# Shaping an antibody against a Streptomyces carrier domain

Our target comes from a Streptomyces carrier domain-containing protein: MHTKQLTDTIIAFWERATGEDGLTPEDNFFDLGGDSLTAATILALVQREYGLEAELSLIFDNPTVEEFVESLDEKLTTAPHQGADV

Our starting binder is an antibody Fv: VH: EVQLVESGGGLVQPGRSLRLSCTASGFTLSNYLISWVRQAPGKGLEWVAEILGIDDVSHTEYAESVKGRFTISRDDSKSIVYLQMNSLRTEDTALYYCTRFPPYIRTGRGKERDGTGVWGKGTTVTVSS VL: DIQMTQSPSSVSASVGDRVTITCRASQSVYSYLNWYQQKPGKAPKLLIYAASNLQSGVPSRFSGSGSGTDFTLTISSLQPEDFASYFCQQGASSTVTFGGGTKVEME

In silico complex, binder last:
């Protein structure tokens, strides 16, 4: 499990979706002005990078970067379609 | 001026196909959520499908009533969103609207947000024997 | 899909009346609920976004409230141009759903 690596990648996705720079694991989706379009954008980037399909609620219920990463990491380690490197 | 203009509606028999176009002007389709919403005569609004594109990342969703029969797609070079409607049924008869949800997110601490919805005037699809 | 139950389905009212329309979601939509007005032969018009935010150009007699599952649109003093249909719409799910609509008619 490479939580640091996942965290850096998710920060990049959040920065791209929100238009913010310098996000940290403590940053909160709602404080950044995130909405359902922002969430859908982040999940589309996650789906493309990791192949995981998740509901918008994954972000809404885990609204800090570190909370989101923790939930995402759990799903990635248990997901049946999580593949080897390609 | 931001505009969405639907076209391609018409009268078709059940079981046939039709393709709707939604032509966008005043903005670039990339990074926007574009939806099709329909309204049967005298009825409420029903969301049909949506497409979100961020650069080369794409996402589509469909209402259960059309899944497997309708396909949403886009051509960014022409600024068009398509709705391919196959195996049409009489209950697909409706006025079809194209709408844009703005990708406005606050730039930092809640700046520059609005909830603007842009709607076309609609194109009519009639499915009848 | 998140079911949106809108009530009442219609209301007869007079100019100057206060009109209240409610929308209930089958599960939390947080604050991602929009309100639209639609007049016959016209496309829907956004009134309220994110439960309580008034869209630019919409008169201040319109207001929205609520979060989670229960939401309300209020017209504080009905005007002649407000006779129309009103719809709520949730944006919290990957699939979008609308309420069944409320027709506001002249008494």
């Amino acid at each position: 499990m490479h939580t640091k690596q996942l965290t850096d990648t998710i920060i990049a996705f959040w920065e791209r979706a929100t238009g913010e720079d310098g996000l940290t694991p403590e940053d909160n989706f709602f404080d950044l002005g995130g909405d359902s379009l922002t969430a859908a954008t982040i999940l589309a980037l996650v789906q493309r990078e990791y192949g995981l399909e998740a509901e918008l609620s994954l972000i809404f219920d885990n609204p800090t970067v570190e909370e989101f990463v923790e939930s995402l990491d759990e799903k990635l380690t248990t997901a049946p379609h999580q593949g080897a490197d390609v | 001026e931001v505009q969405l203009v639907e076209s391609g509606g018409g009268l078709v028999q059940p079981g046939r196909s039709l393709r709707l176009s939604c032509t966008a002007s005043g903005f670039t389709l990339s990074n926007y959520l574009i939806s099709w919403v329909r309204q049967a005569p005298g009825k409420g609004l029903e969301w049909v499908a949506e497409i979100l594109g961020i650069d080369d990342v794409s996402h589509t969703e469909y209402a259960e009533s059309v899944k497997g029969r309708f396909t949403i797609s886009r051509d960014d070079s022409k600024s068009i969103v398509y709705l391919q409607m196959n195996s049409l049924r009489t209950e697909d008869t409706a006025l079809y609207y194209c709408t844009r949800f703005p990708p406005y997110i606050r730039t930092g601490r809640g700046k520059e947000r609005d909830g603007t919805g842009v709607w076309g005037k609609g194109t009519t699809v009639t499915v009848s024997s | 899909d998140i079911q949106m139950t809108q009530s009442p389905s219609s209301v007869s009212a007079s100019v100057g009346d206060r009109v209240t329309i409610t929308c209930r979601a089958s599960q939390s939509v947080y604050s991602y609920l929009n309100w639209y007005q639609q007049k016959p032969g016209k496309a829907p018009k956004l009134l309220i976004y994110a439960a309580s935010n008034l869209q630019s150009g919409v008169p201040s007699r319109f207001s929205g409230s609520g979060s989670g599952t229960d939401f309300t649109l209020t017209i504080s003093s009905l005007q002649p141009e407000d006779f129309a249909s009103y719809f709520c719409q949730q944006g919290a799910s990957s699939t979008v759903t609308f309420g069944g609509g409320t027709k506001v008619e002249m008494e």

Binder residues take the prefix H: or L: for the heavy or light chain, and target residues have no prefix. Numbering runs sequentially along each chain rather than following an antibody scheme.

The site is largely helical. The heavy chain meets L37, A40, T41 and A44, a mostly nonpolar surface, along with the positive charges of R16 and R48. The light chain meets two aromatic rings, F30 and F60, as well as S36 and the acidic D35, E55 and D61. Every structure and binding effect we discuss is computed, not measured.

Each step makes substitutions in the best design so far, which we call the parent sequence.

## The heavy chain on the helical face

In step 1, H:L52P with H:I54T renders the binder less potent in predicted binding. In the parent sequence, these CDR-H2 residues rest against A40 and T41, respectively. The variant cannot be placed reliably, so its contacts are unknown. Proline restricts the backbone and threonine offers less nonpolar surface than isoleucine, so either could loosen the fit.

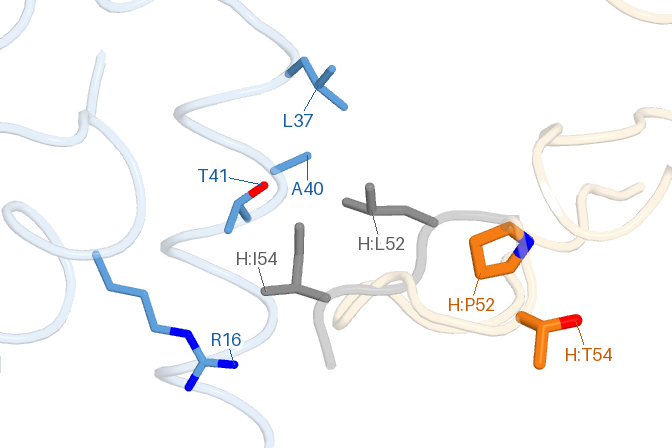
H:L52P and H:I54T appear with R16, L37, A40 and T41, with old side chains in gray, new ones in orange and target residues in blue. Here and below, any dashes link polar atoms that lie close in one sampled model; a bond that most other predictions lack is treated as absent in the text.

With H:L33D and H:D56E in step 2, predicted binding suffers. Beforehand, H:L33 in CDR-H1 grazes L37, and H:D56 in CDR-H2 forms a salt bridge with R48. No dependable pose emerges afterward. Glutamate keeps the charge while extending its reach, and aspartate at H:33 would put a charge beside a leucine, a plausible cost. We keep the starting design.

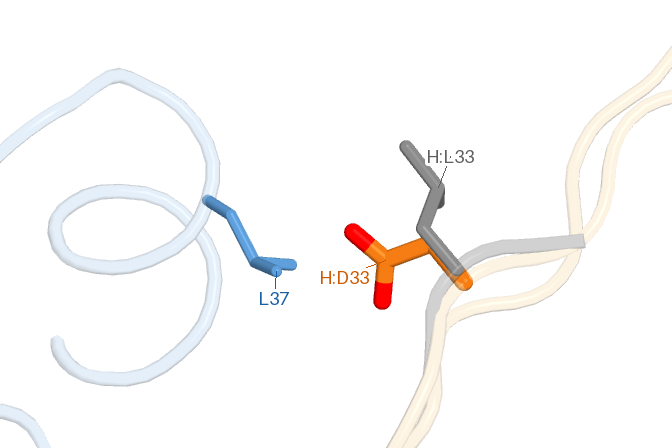
H:L33D is overlaid on the parent sequence's pose beside L37.

## The aromatic patch and the surrounding polar contacts

Relative to the parent sequence, step 3's L:Y32F with L:G91D is predicted to bind better. In CDR-L1, phenylalanine keeps the tyrosine's packing against F30, D35 and F60, but gives up a hydrogen bond to the G34 backbone.

In CDR-L3, aspartate preserves the glycine's backbone hydrogen bond to S36, then adds a second hydrogen bond and some packing there. A carboxylate is a natural partner for a serine hydroxyl, which may explain the gain, though we cannot separate the substitutions. Both enter the parent sequence.

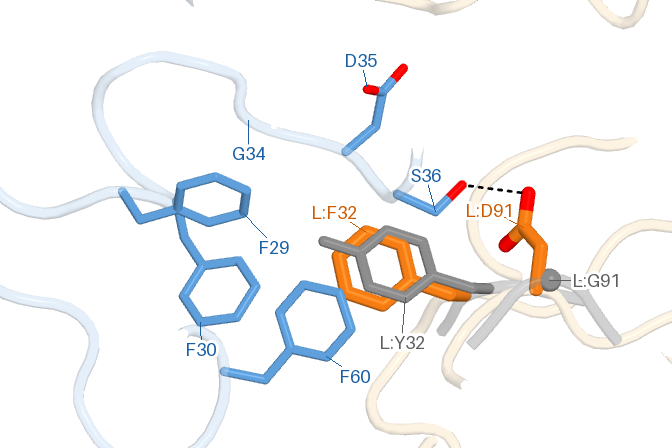
L:Y32F and L:G91D are shown with F29, F30, G34, D35, S36 and F60.

As for L:Y30K with L:F32Y in step 4, the modelled binder holds the target far more loosely. In the parent sequence, L:Y30 lies against F60 and hydrogen-bonds to D61, while L:F32 covers F30, D35 and F60. The new arrangement is uncertain. Lysine could in principle pair with D61, but it has no ring to offer F60. The restored hydroxyl at L:32 may also contribute.

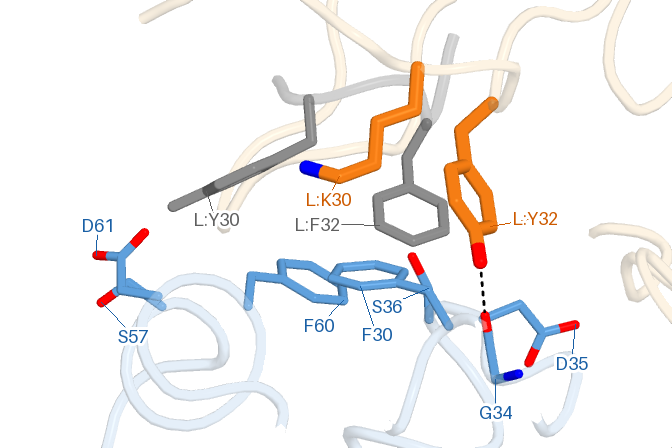
L:Y30K and L:F32Y appear with target residues including F30, D35, F60 and D61.

Carrying H:T107V and L:Y30M in step 5, the binder is greatly impaired in predicted binding. H:T107, in CDR-H3, ordinarily touches E20 and hydrogen-bonds to it, and L:Y30 engages F60 and D61. Without a trustworthy pose, we reason from chemistry. Valine is about threonine's size and methionine is hydrophobic, yet each substitution removes a hydroxyl that can donate a bond to an acidic residue.

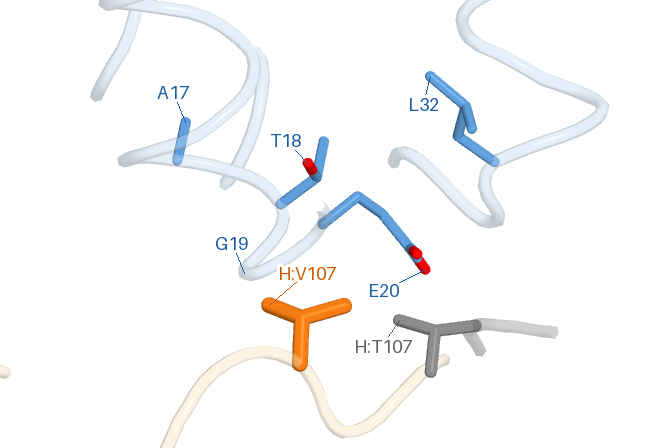
H:T107V is overlaid on the parent sequence's pose near A17, T18, G19, E20 and L32.

If we make L:F32L and L:S94L in step 6, the binder is expected to bind worse. These replace the ring against F30, D35 and F60, and the serine that hydrogen-bonds to E55. Where the leucines settle is unresolved, but they supply neither a flat aromatic face nor a polar side chain, and either absence might matter.

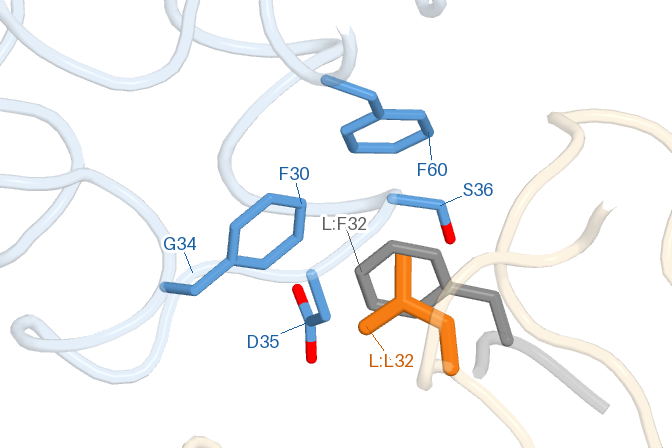
L:F32L is shown with F30, G34, D35, S36 and F60.

In step 7, H:D55R with L:S93T renders the binder far less potent in predicted binding. In the current parent sequence, H:D55 forms salt bridges with both R16 and R48, whereas L:S93 only brushes E55 and L56. We have no reliable geometry for the variant. Repulsion among three arginines is the natural suspect, although the threonine may share the cost.

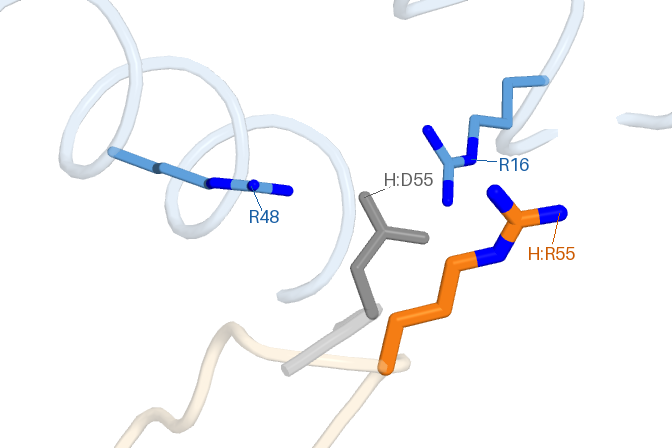
H:D55R appears with R16 and R48.

When it comes to H:T107I and L:F32L in step 8, computed binding suffers badly. The original side chains supply the hydrogen bond to E20 and the packing on F30, D35 and F60, and the variant has no well-defined placement. Isoleucine, like valine earlier, lacks the hydroxyl, and leucine again removes the ring, so both losses may count. Our parent sequence still comes from step 3.

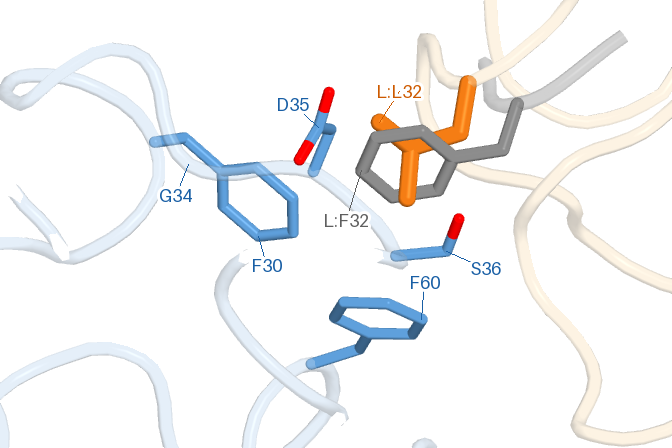
L:F32L is drawn among F30, G34, D35, S36 and F60.

## The CDR3 loops and their neighbours

Relative to the parent sequence, step 9's H:I105P with L:S94R is predicted to bind far better. H:I105 makes only glancing contacts with A17, T18, G33, D35 and T38, and proline makes no lasting contact at all. Further along that loop, however, H:K111 gains a hydrogen bond to the G19 backbone, so proline may favor a useful loop shape.

Meanwhile, L:94 trades its hydrogen bond to E55 for one to the A54 backbone, plus packing against L56. Arginine's long stem and bond-donating tip suit those jobs. Either substitution could drive the gain, and we carry both forward.

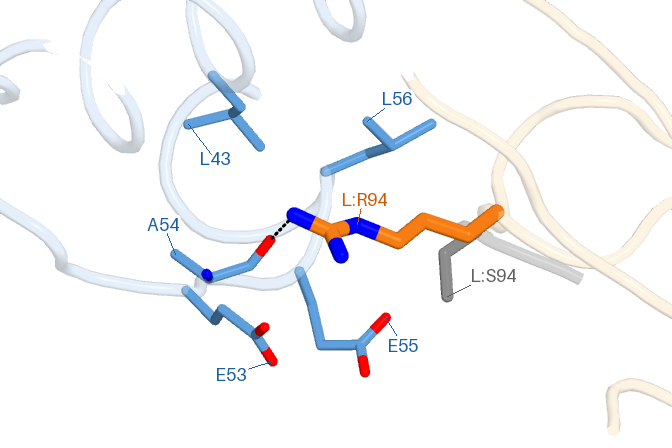
L:S94R appears with L43, E53, A54, E55 and L56.

As for H:P103H with L:A92S in step 10, the modelled binder holds the target more tightly. Proline merely skims D35 and L37, whereas histidine packs against both and hydrogen-bonds to D35. A polar ring seems well matched to this boundary between charged and nonpolar surface.

L:92 stays in faint contact with L56 and F60, while L:D91 loses its packing on S36 and L:R94 its packing on L56. The contacts point toward histidine, without isolating its effect. Both substitutions join the parent sequence.

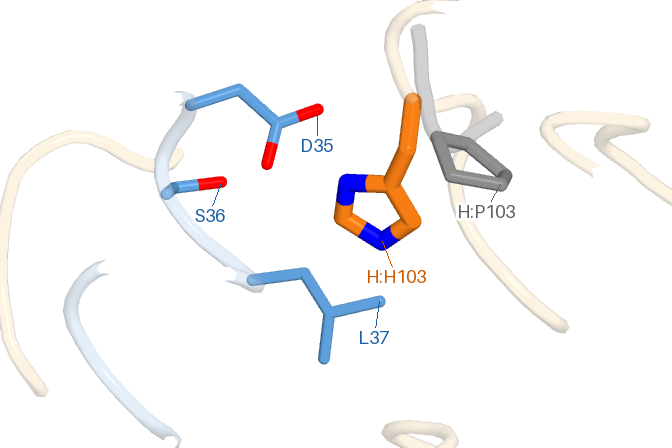
H:P103H is shown with D35, S36 and L37.

Carrying H:I54Q and L:F32H in step 11, the binder is severely impaired in predicted binding. In the parent sequence, H:I54 sits against T41 and L45, and L:F32 against F30, D35 and F60. The variant's pose is too uncertain to read. Both replacements are more polar, so burying them may cost more than they recover in contacts.

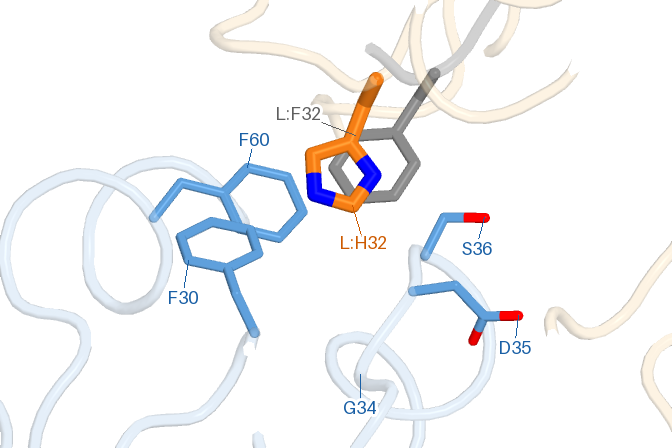
L:F32H appears with F30, G34, D35, S36 and F60.

If we make L:D91R and L:R94S in step 12, the binder is expected to bind far worse. Arginine at L:91 keeps the backbone bond to S36 and packs there, but loses aspartate's additional hydrogen bond. Serine at L:94 bonds to E55 instead of the A54 backbone.

Elsewhere, H:Y104 loses its packing on G33 and G34. A potentially repulsive approach between H:E61 and E53 also disappears, but that relief apparently cannot offset the losses.

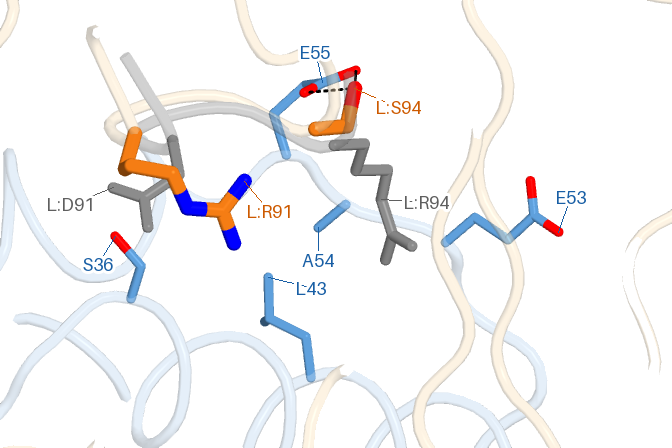
L:D91R and L:R94S are drawn with S36, L43, E53, A54 and E55.

In step 13, H:R113I with L:S93D renders the binder much less potent in predicted binding. H:R113 hydrogen-bonds to the G33 backbone, while isoleucine finds no stable partner. At L:93, aspartate keeps a light touch on L56 but loses that on E55, which may repel it.

H:G108 and L:R94 lose their bonds to the backbones of L32 and A54, and H:Y104 leaves G34. New contacts, including H:I54 on A44 and a bond from H:R106 to the A17 backbone, seem insufficient compensation.

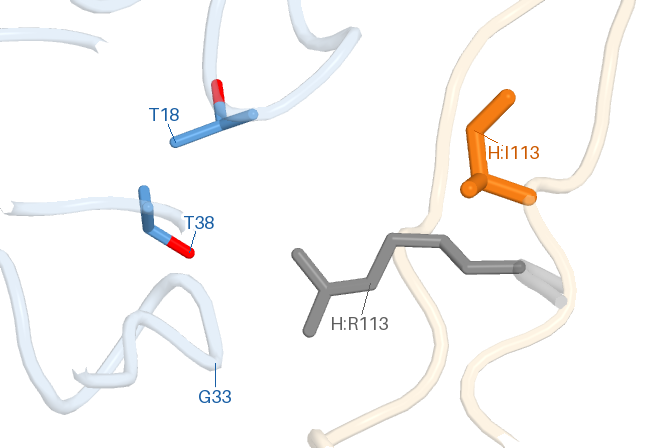
H:R113I appears with T18, G33 and T38.

## CDR-H1 and CDR-H2 near R16 and L37

With H:N31F and H:L52W in step 14, predicted binding suffers heavily. H:N31 lightly touches R16 and L37, and phenylalanine grazes only L37. Tryptophan expands the leucine's contact with A40 to include L37, T41 and A44.

L:Y30 also gains packing on D61, but H:T107 loses its bond to E20 and H:Y104 its contact with G34. Perhaps the added bulk shifts the binder at the expense of CDR-H3.

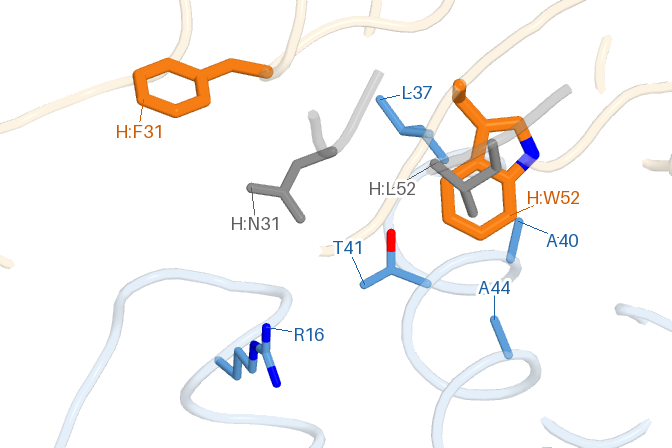
H:N31F and H:L52W are shown with R16, L37, A40, T41 and A44.

Relative to the parent sequence, step 15's H:N31D with L:S93I is predicted to bind far worse. Aspartate turns a passing contact with R16 into a salt bridge, while isoleucine brushes L56 but no longer E55. H:K111 gains packing on G19 and L:Y30 on D61, and L:R94 loses its packing on E55. These contacts do not explain so large a decline.

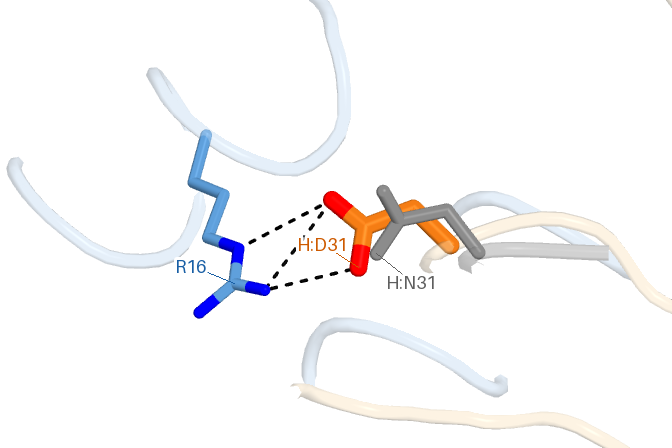
H:N31D appears beside R16.

## The whole interface

The best design comes from step 10 and is predicted to bind far better than the start. It carries H:P103H, H:I105P, L:Y32F, L:G91D, L:A92S and L:S94R.

Here is its sequence: VH: EVQLVESGGGLVQPGRSLRLSCTASGFTLSNYLISWVRQAPGKGLEWVAEILGIDDVSHTEYAESVKGRFTISRDDSKSIVYLQMNSLRTEDTALYYCTRFPHYPRTGRGKERDGTGVWGKGTTVTVSS VL: DIQMTQSPSSVSASVGDRVTITCRASQSVYSFLNWYQQKPGKAPKLLIYAASNLQSGVPSRFSGSGSGTDFTLTISSLQPEDFASYFCQQDSSRTVTFGGGTKVEME

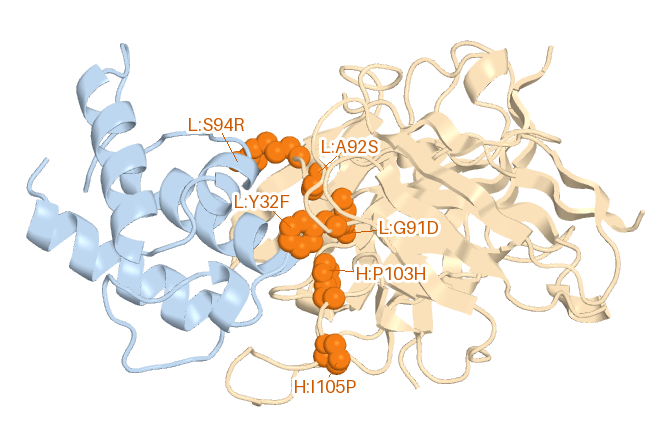
The final complex shows the target in pale blue and the binder in pale orange, with side chains that differ from the start as orange spheres.

So what does this target want? Because substitutions come in pairs, preferences at single positions remain inferences. On the light chain, the predictions favor aromatic rings at L:Y30 and L:F32 against the F30 and F60 patch, a hydrogen-bond acceptor at L:D91 for S36, and a long donor at L:R94 reaching the A54 backbone.

On the heavy chain, they favor medium-sized hydrophobic residues at H:L52 and H:I54, and an acid at H:D55 between R16 and R48. In CDR-H3, they favor the polar ring of H:H103 at D35, proline at H:105, the H:T107 hydroxyl at E20, and bonds from H:G108, H:K111 and H:R113 to the target's backbone.

The predictions disfavor variants that strip away those rings or hydroxyls, reverse the charge at H:55 or L:91, make H:54 polar, or put proline or tryptophan at H:52. Every variant that alters H:N31 or L:S93 also fares poorly, despite their sparse contacts. An extra salt bridge or a broader patch of packing does not ensure better predicted binding, so we judge each new contact alongside what happens across the rest of the interface.